Biochemist: What surface does this antibody Fv cover on its target, a DUF3168 domain-containing protein?

Target: MDEYDVIDFVYDAVSASIPSILVVKDRSESGIKVEHIVINNVTYVESDFTGKTPVNINIFVPLNSNGMTKRQRMKELRRAVRRSIDTINSNDGNCREVEVLWAERMPELKEGFDCVNIRIDVLTDK

Starting Fv: VH: QVQLVQSGAEVKKPGASVKVSCKASGYTFTRYSIHWVRQAPGQGLEWMGYISSGNGETKYNEKFRGKATMTSDTSASTAYMELSSLRSDDTAVYYCARIDFFDLTLDYWGQGTTVTVSS VL: DIVMTQSPSTLSASVGDRVTITCKASQDILYYLAWYQQKPGKAPKLLISDAADLQSGVPSRFSGSGSGTEFTLTISSLQPDDFATYFCQQYYSSPFTFGQGTKLEIK

Here is the predicted structure of the unmutated complex.
């Protein structure tokens, strides 16, 4: 399974866990104004020799009109992503393991949005 | 039950180095990052940085860049922090703490390691 | 760096009192604020995340509120176990700074 297949694999898992949210690959296009999740490859980290593929799961929730956050919605989405990761780790015959490397607030990702980055390593059979 | 157990107190002279350990148990070590926080005597808490336990990637508070070096040993479920070129103002209690990756907060803390730097 | 300023620095109170501690951020941090309790000789303990979300096992007399730049921790009816030092922390932007602390003492 190559890095292209791994991105599709994570995309499918997240989409299945949160069927009503927009999930996209690669980047948050400038025209997207609704909540969405971006699944992309880590461009500055080389693929390692162990069959690990680094993947970003970026959650974007728009700020409301007074600049207030949708705190409860972001919490719901973070937990839904956690469930999709746990489902992959326990139940997928093509994926051996998913390791969560970090999660953090990413204020530079998109203006007008509350943004959280979750970085994972996906271990697959080749 | 989640536990972080730190190495014992250290007394060092200026210019020396010290390596503090933080052994994790009761959870999957590679699924969480370890943060380091210091508390000088009679002072507040100061965030030093974190290490991703799974791959060893780090992020430092710029104040501690060059002073602190964070590493981990996945097979031992242990994070380490080394302080170099110790000075008297490095005297503090050093805590390790686990971040909850979906709540982004420090949910479990080690007991702290006192490092004393004196002539 | 985002500066977190707590007030008061020290607060004397009696069992049963209602206590309020304030934390002000030097810039908008949305809701990315936690409250910690620290007893002498012990590590901090997480009480509240995301400004208002009470951690499991923390008594319901603790509550948090606020957003943006001003946040409060309230203890509705002070108990003997609550005498400690309280810290706020922002996790909006690195470095993830703490307030200087508020020591809550028995009167």
């Amino acid at each position: 399974m190559d890095e292209y297949d791994v991105i599709d694999f994570v995309y499918d898992a997240v989409s299945a866990s949160i069927p009503s949210i927009l999930v996209v690959k690669d980047r948050s296009e400038s025209g997207i104004k609704v909540e969405h999740i971006v699944i992309n490859n880590v461009t500055y980290v080389e693929s390692d020799f162990t069959g690990k593929t680094p993947v970003n799961i970026n959650i974007f929730v728009p700020l409301n009109s007074n600049g207030m956050t949708k705190r409860q919605r972001m919490k719901e989405l973070r937990r839904a992503v956690r469930r999709s990761i746990d489902t992959i780790n326990s139940n997928d015959g093509n994926c051996r393991e998913v390791e969560v490397l970090w999660a953090e607030r990413m204020p530079e990702l998109k203006e007008g949005f509350d943004c959280v980055n979750i970085r994972i390593d996906v271990l697959t059979d080749k | 039950q989640v536990q972080l157990v730190q190495s014992g107190a250290e007394v060092k002279k200026p210019g020396a180095s010290v390596k503090v350990s933080c052994k994790a148990s009761g959870y999957t070590f590679t699924r969480y990052s370890i943060h380091w926080v210091r508390q000088a005597p009679g002072q507040g808490l100061e965030w030093m940085g974190y290490i991703s336990s799974g791959n060893g990637e780090t992020k430092y508070n710029e104040k501690f860049r060059g002073k602190a070096t964070m590493t981990s040993d996945t097979s031992a479920s242990t994070a380490y922090m080394e302080l170099s070129s110790l000075r008297s103002d490095d005297t503090a209690v050093y805590y390790c703490a686990r971040i909850d990756f979906f709540d982004l907060t420090l949910d479990y803390w080690g007991q702290g390691t006192t490092v004393t730097v004196s002539s | 760096d985002i500066v977190m300023t707590q007030s008061p620095s020290t607060l004397s109170a009696s069992v049963g009192d209602r206590v309020t501690i304030t934390c002000k951020a030097s810039q908008d941090i949305l809701y990315y604020l936690a409250w910690y309790q620290q007893k002498p000789g012990k590590a901090p303990k997480l009480l509240i995340s995301d400004a208002a979300d009470l951690q499991s096992g923390v008594p319901s007399r603790f509550s948090g509120s606020g957003s943006g730049t001003e946040f409060t921790l309230t203890i509705s009816s002070l108990q003997p176990d609550d005498f400690a030092t309280y810290f706020c922390q922002q996790y909006y932007s690195s470095p993830f700074t703490f307030g200087q602390g508020t020591k809550l003492e028995i009167k």

Structural biologist: It covers a helical face rich in arginine and lysine, plus the neighboring strands. All structures and outcomes here are computed, not measured. HC and LC mark the antibody's heavy- and light-chain residues, numbered sequentially along each chain; unmarked residues are the target's.

Biochemist: With the start as the baseline, what does LC Tyr31→Phe do?

Structural biologist: Computed binding goes down. The tyrosine rests against Arg71 and hydrogen-bonds to Asp114. The design has no reliable binding geometry, but the missing hydroxyl is a plausible cause.

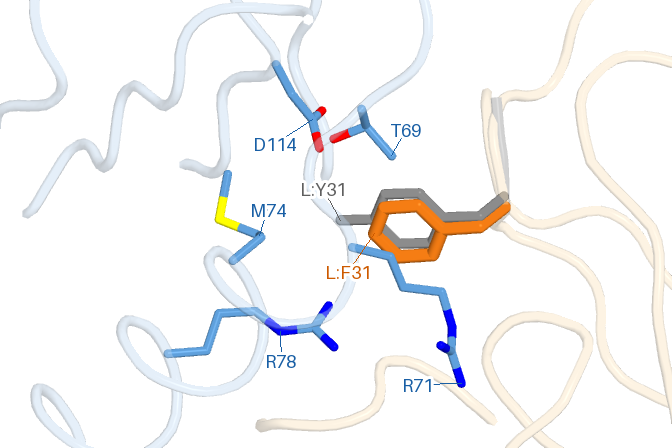
LC Tyr31→Phe near Arg71 and Asp114, with the old side chain gray, the new one orange and target residues blue. Dashes in these pictures mark polar contacts in a single prediction; a bond that most other predictions lack is treated as absent in the text.

Biochemist: And HC Phe101→Arg?

Structural biologist: It ranks lower. The ring lies against Val100 and Ala103. Arginine's placement is uncertain, though a long cation may fit poorly near Arg82.

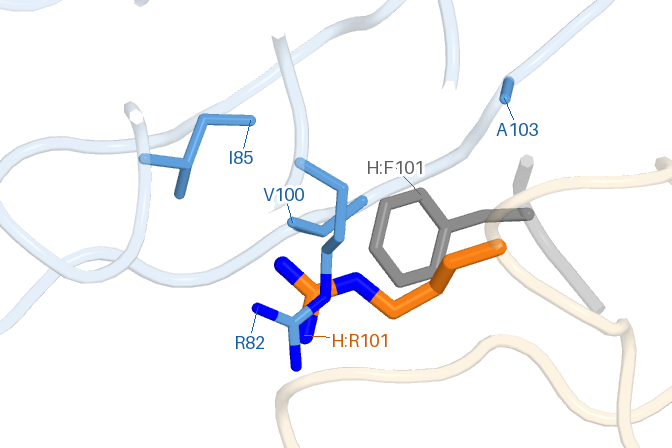
HC Phe101→Arg with Arg82, Val100 and Ala103.

Biochemist: What about HC Phe102→Leu/LC Tyr31→Leu?

Structural biologist: The predicted effect is negative. The phenylalanine leans on Arg78 and Arg82, and its backbone hydrogen-bonds to Arg78. Both rings go, along with the hydroxyl that meets Asp114, and the new contacts are unresolved.

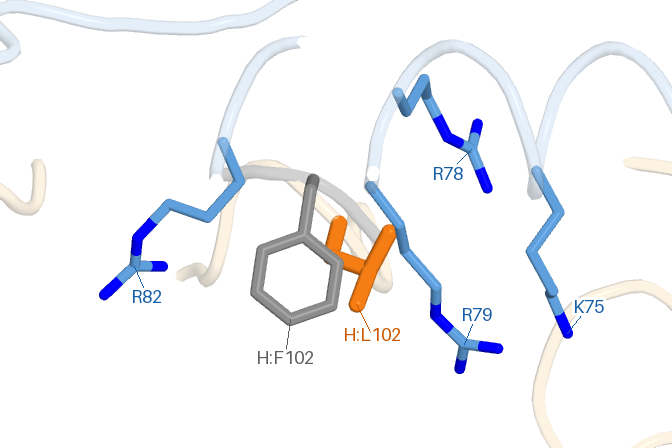
HC Phe102→Leu, overlaid on the baseline pose, with Arg78 and Arg82.

Biochemist: How does HC Arg31→Gly/LC Leu30→Ile fare?

Structural biologist: It ranks lower. Glycine cannot keep arginine's salt bridge to Asp86, and isoleucine reshapes a side chain that fits against Leu63 and Asp114. Either could matter, and the modelled complex is unreliable.

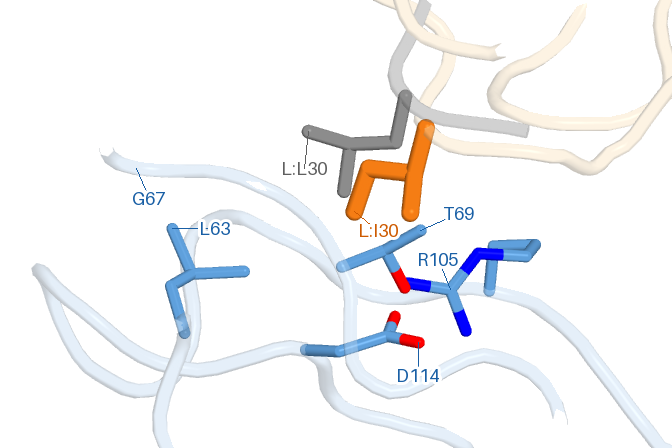
LC Leu30→Ile with Leu63 and Asp114.

Biochemist: And LC Tyr32→Leu/LC Tyr91→Gly?

Structural biologist: Computed binding falls. LC Tyr32 contacts Arg105 and hydrogen-bonds to Asp114, while LC Tyr91 only grazes Arg105. Losing that bond or loosening the loop might hurt, but no dependable structure settles it.

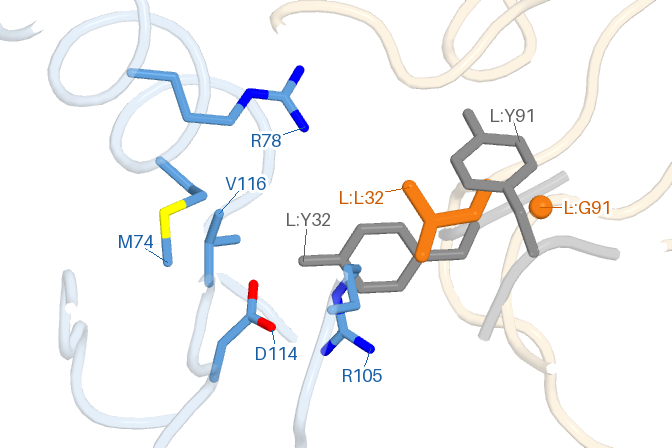
LC Tyr32→Leu/LC Tyr91→Gly with Arg105 and Asp114.

Biochemist: What about LC Tyr31→Leu alone?

Structural biologist: This also ranks lower, with its placement unclear. Neither leucine nor phenylalanine can donate a side-chain hydrogen bond to Asp114, which suggests that hydrophobic bulk is not enough here.

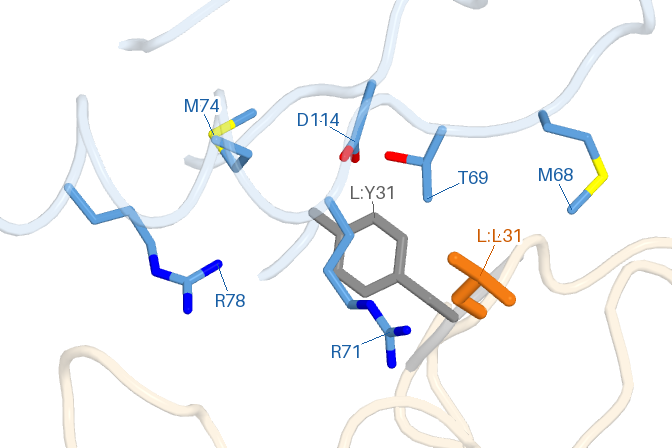
LC Tyr31→Leu with Arg71 and Asp114.

Biochemist: And LC Asp50→Arg?

Structural biologist: The predicted effect is negative. Aspartate touches Arg71 and forms salt bridges with Lys75 and Arg78. The new arrangement is uncertain, but reversing the charge probably turns attraction into repulsion.

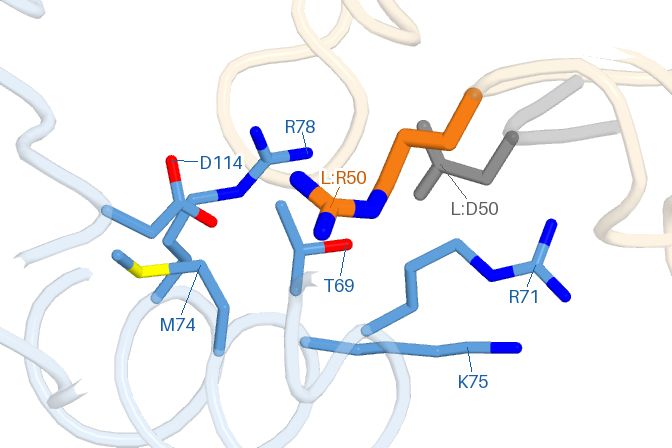
LC Asp50→Arg with Arg71, Lys75 and Arg78.

Biochemist: What does HC Ile99→Phe do?

Structural biologist: Computed binding goes up, and this becomes the baseline. Both side chains only brush Ala103, so direct contact doesn't explain it. Elsewhere, HC Arg31 gains a hydrogen bond to the Val98 backbone and HC Leu104 settles against Arg78, so the ring may act by adjusting the loops.

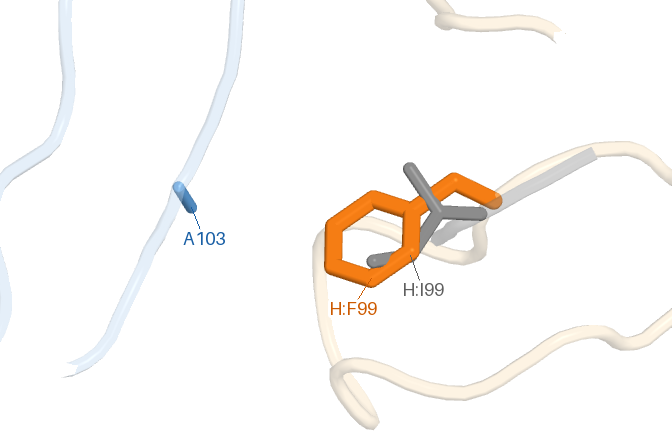
HC Ile99→Phe with Ala103.

Biochemist: On that baseline, what about HC Arg31→Tyr/LC Asp50→Gln?

Structural biologist: It ranks far lower. The substitutions remove the charges that pair with Asp86 and Arg78, respectively. That may explain the drop, though their shares are unknown and no trustworthy complex emerges.

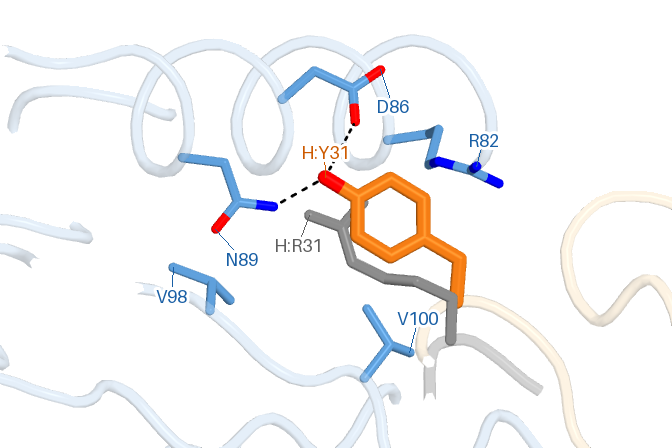
HC Arg31→Tyr with Arg82, Asp86 and Val98.

Biochemist: And HC Arg31→Ile by itself?

Structural biologist: Computed binding goes down. Isoleucine touches Val100 but gives up the Asp86 salt bridge and the Val98 backbone bond. Those apparently outweigh the cost of holding a positive charge near Arg82.

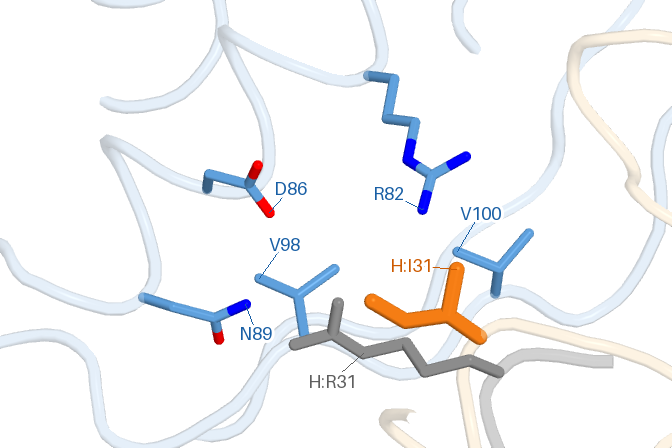
HC Arg31→Ile with Asp86, Val98 and Val100.

Biochemist: How about LC Tyr32→Met?

Structural biologist: The predicted effect is negative. Methionine can't be placed reliably, but it lacks both the flat ring against Arg105 and the hydroxyl for Asp114, as leucine does.

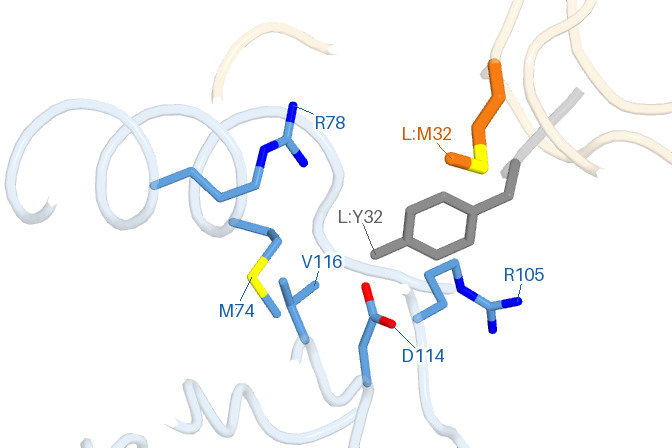
LC Tyr32→Met with Arg105 and Asp114.

Biochemist: And HC Phe101→Asn?

Structural biologist: It ranks far higher and becomes the baseline. The ring, by now against Arg82, Val100, Ala103 and Ile118, offers only packing. Asparagine hydrogen-bonds to the backbone of Val100 and Ala103 while touching both, and Trp102 too. A short, neutral amide seems to suit this strand's backbone better than a ring or a long arginine. HC Glu57 also gains a salt bridge to Arg119, HC Arg31 meets Val100, and HC Lys59 nestles against Glu104.

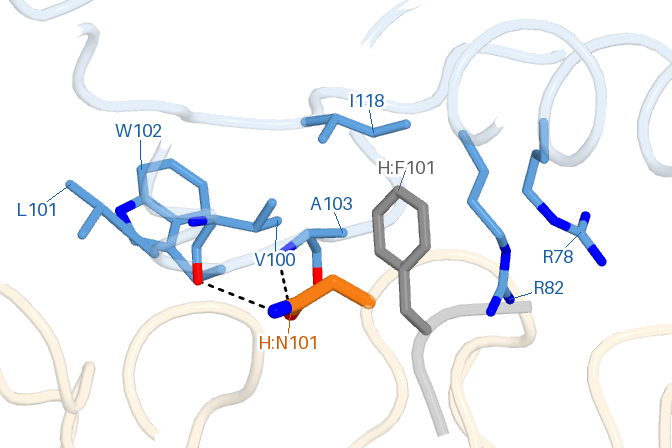
HC Phe101→Asn with Val100, Trp102 and Ala103.

Biochemist: What about LC Ala52→Leu/LC Phe96→Lys?

Structural biologist: The predicted effect is positive, and both join the baseline. Alanine hardly reaches Arg71, whereas leucine lies against it and Met68. Lysine loses the ring's contact with Glu104 and finds no lasting target partner. The added packing may help, but neither substitution is tested alone.

Elsewhere, HC Arg31 gains a salt bridge to Glu97, HC Phe99 closes on Ala103, and HC Asn101 hydrogen-bonds to Arg82. Lost are the HC Tyr50 bond to Glu104, the HC Glu57 bridge to Arg119 and the HC Arg31 contact with Val100.

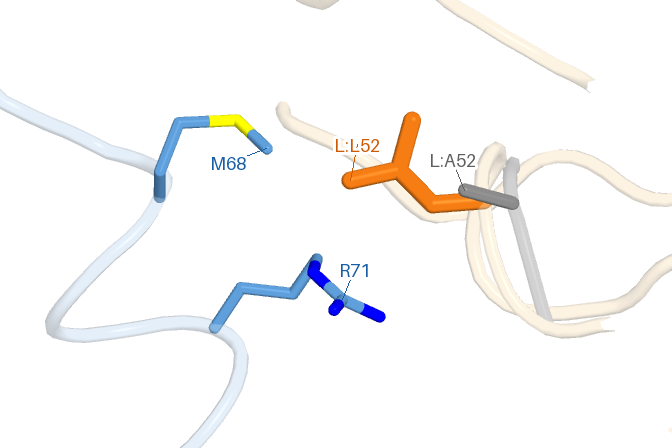
LC Ala52→Leu with Met68 and Arg71.

Biochemist: And HC Arg31→Ser/HC Leu104→Asn?

Structural biologist: Computed binding drops sharply. Serine is uncharged and probably too short to replace arginine's links to Asp86, Glu97 and Val98, while asparagine puts a polar group where leucine meets Arg78 and Ala103. The resulting geometry is doubtful, and either could contribute.

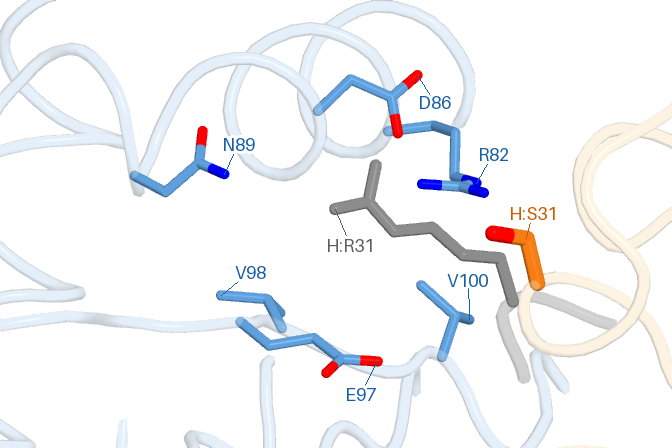
HC Arg31→Ser with Asp86, Glu97 and Val98.

Biochemist: What does HC Ser33→Trp do?

Structural biologist: It ranks far lower. Serine only skims Leu101, but light contact need not mean spare room. Tryptophan may crowd the interface, though the model is too uncertain to show it.

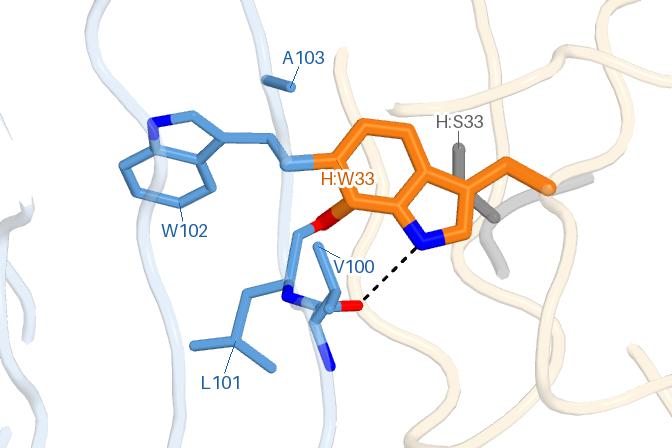
HC Ser33→Trp with Leu101 and Trp102.

Biochemist: Which design is best overall?

Structural biologist: The one carrying HC Ile99→Phe/HC Phe101→Asn/LC Ala52→Leu/LC Phe96→Lys. It ranks far higher than the start, and its interface is predicted with confidence.

Its sequence: VH: QVQLVQSGAEVKKPGASVKVSCKASGYTFTRYSIHWVRQAPGQGLEWMGYISSGNGETKYNEKFRGKATMTSDTSASTAYMELSSLRSDDTAVYYCARFDNFDLTLDYWGQGTTVTVSS VL: DIVMTQSPSTLSASVGDRVTITCKASQDILYYLAWYQQKPGKAPKLLISDALDLQSGVPSRFSGSGSGTEFTLTISSLQPDDFATYFCQQYYSSPKTFGQGTKLEIK

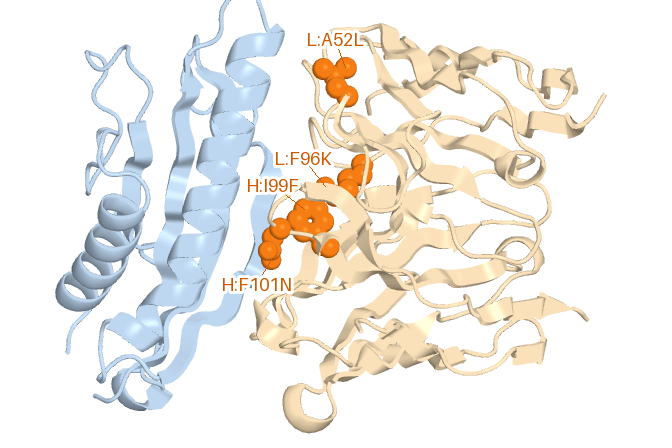
The whole final complex, with the target pale blue, the binder pale orange and side chains that differ from the start as orange spheres.

Biochemist: So what does this target want from a binder?

Structural biologist: Along the strands, the predictions favor a small amide at HC 101, which ends up against Val100 and hydrogen-bonded to Arg82, and arginine at HC 31 for Asp86, Glu97 and the Val98 backbone. On the basic helical face they favor acids, with LC Asp50, LC Asp53 and HC Asp103 forming salt bridges, alongside hydrophobic packing from HC Phe102 and HC Leu104. Tyrosines at LC 31 and 32 supply rings for Arg71 and Arg105 and hydroxyls for Asp114. Phenylalanine is favored at HC 99, and possibly leucine at LC 52.

The predictions argue against arginine at LC 50 or HC 101, tryptophan at HC 33, and giving up HC Arg31 or either tyrosine that reaches Asp114.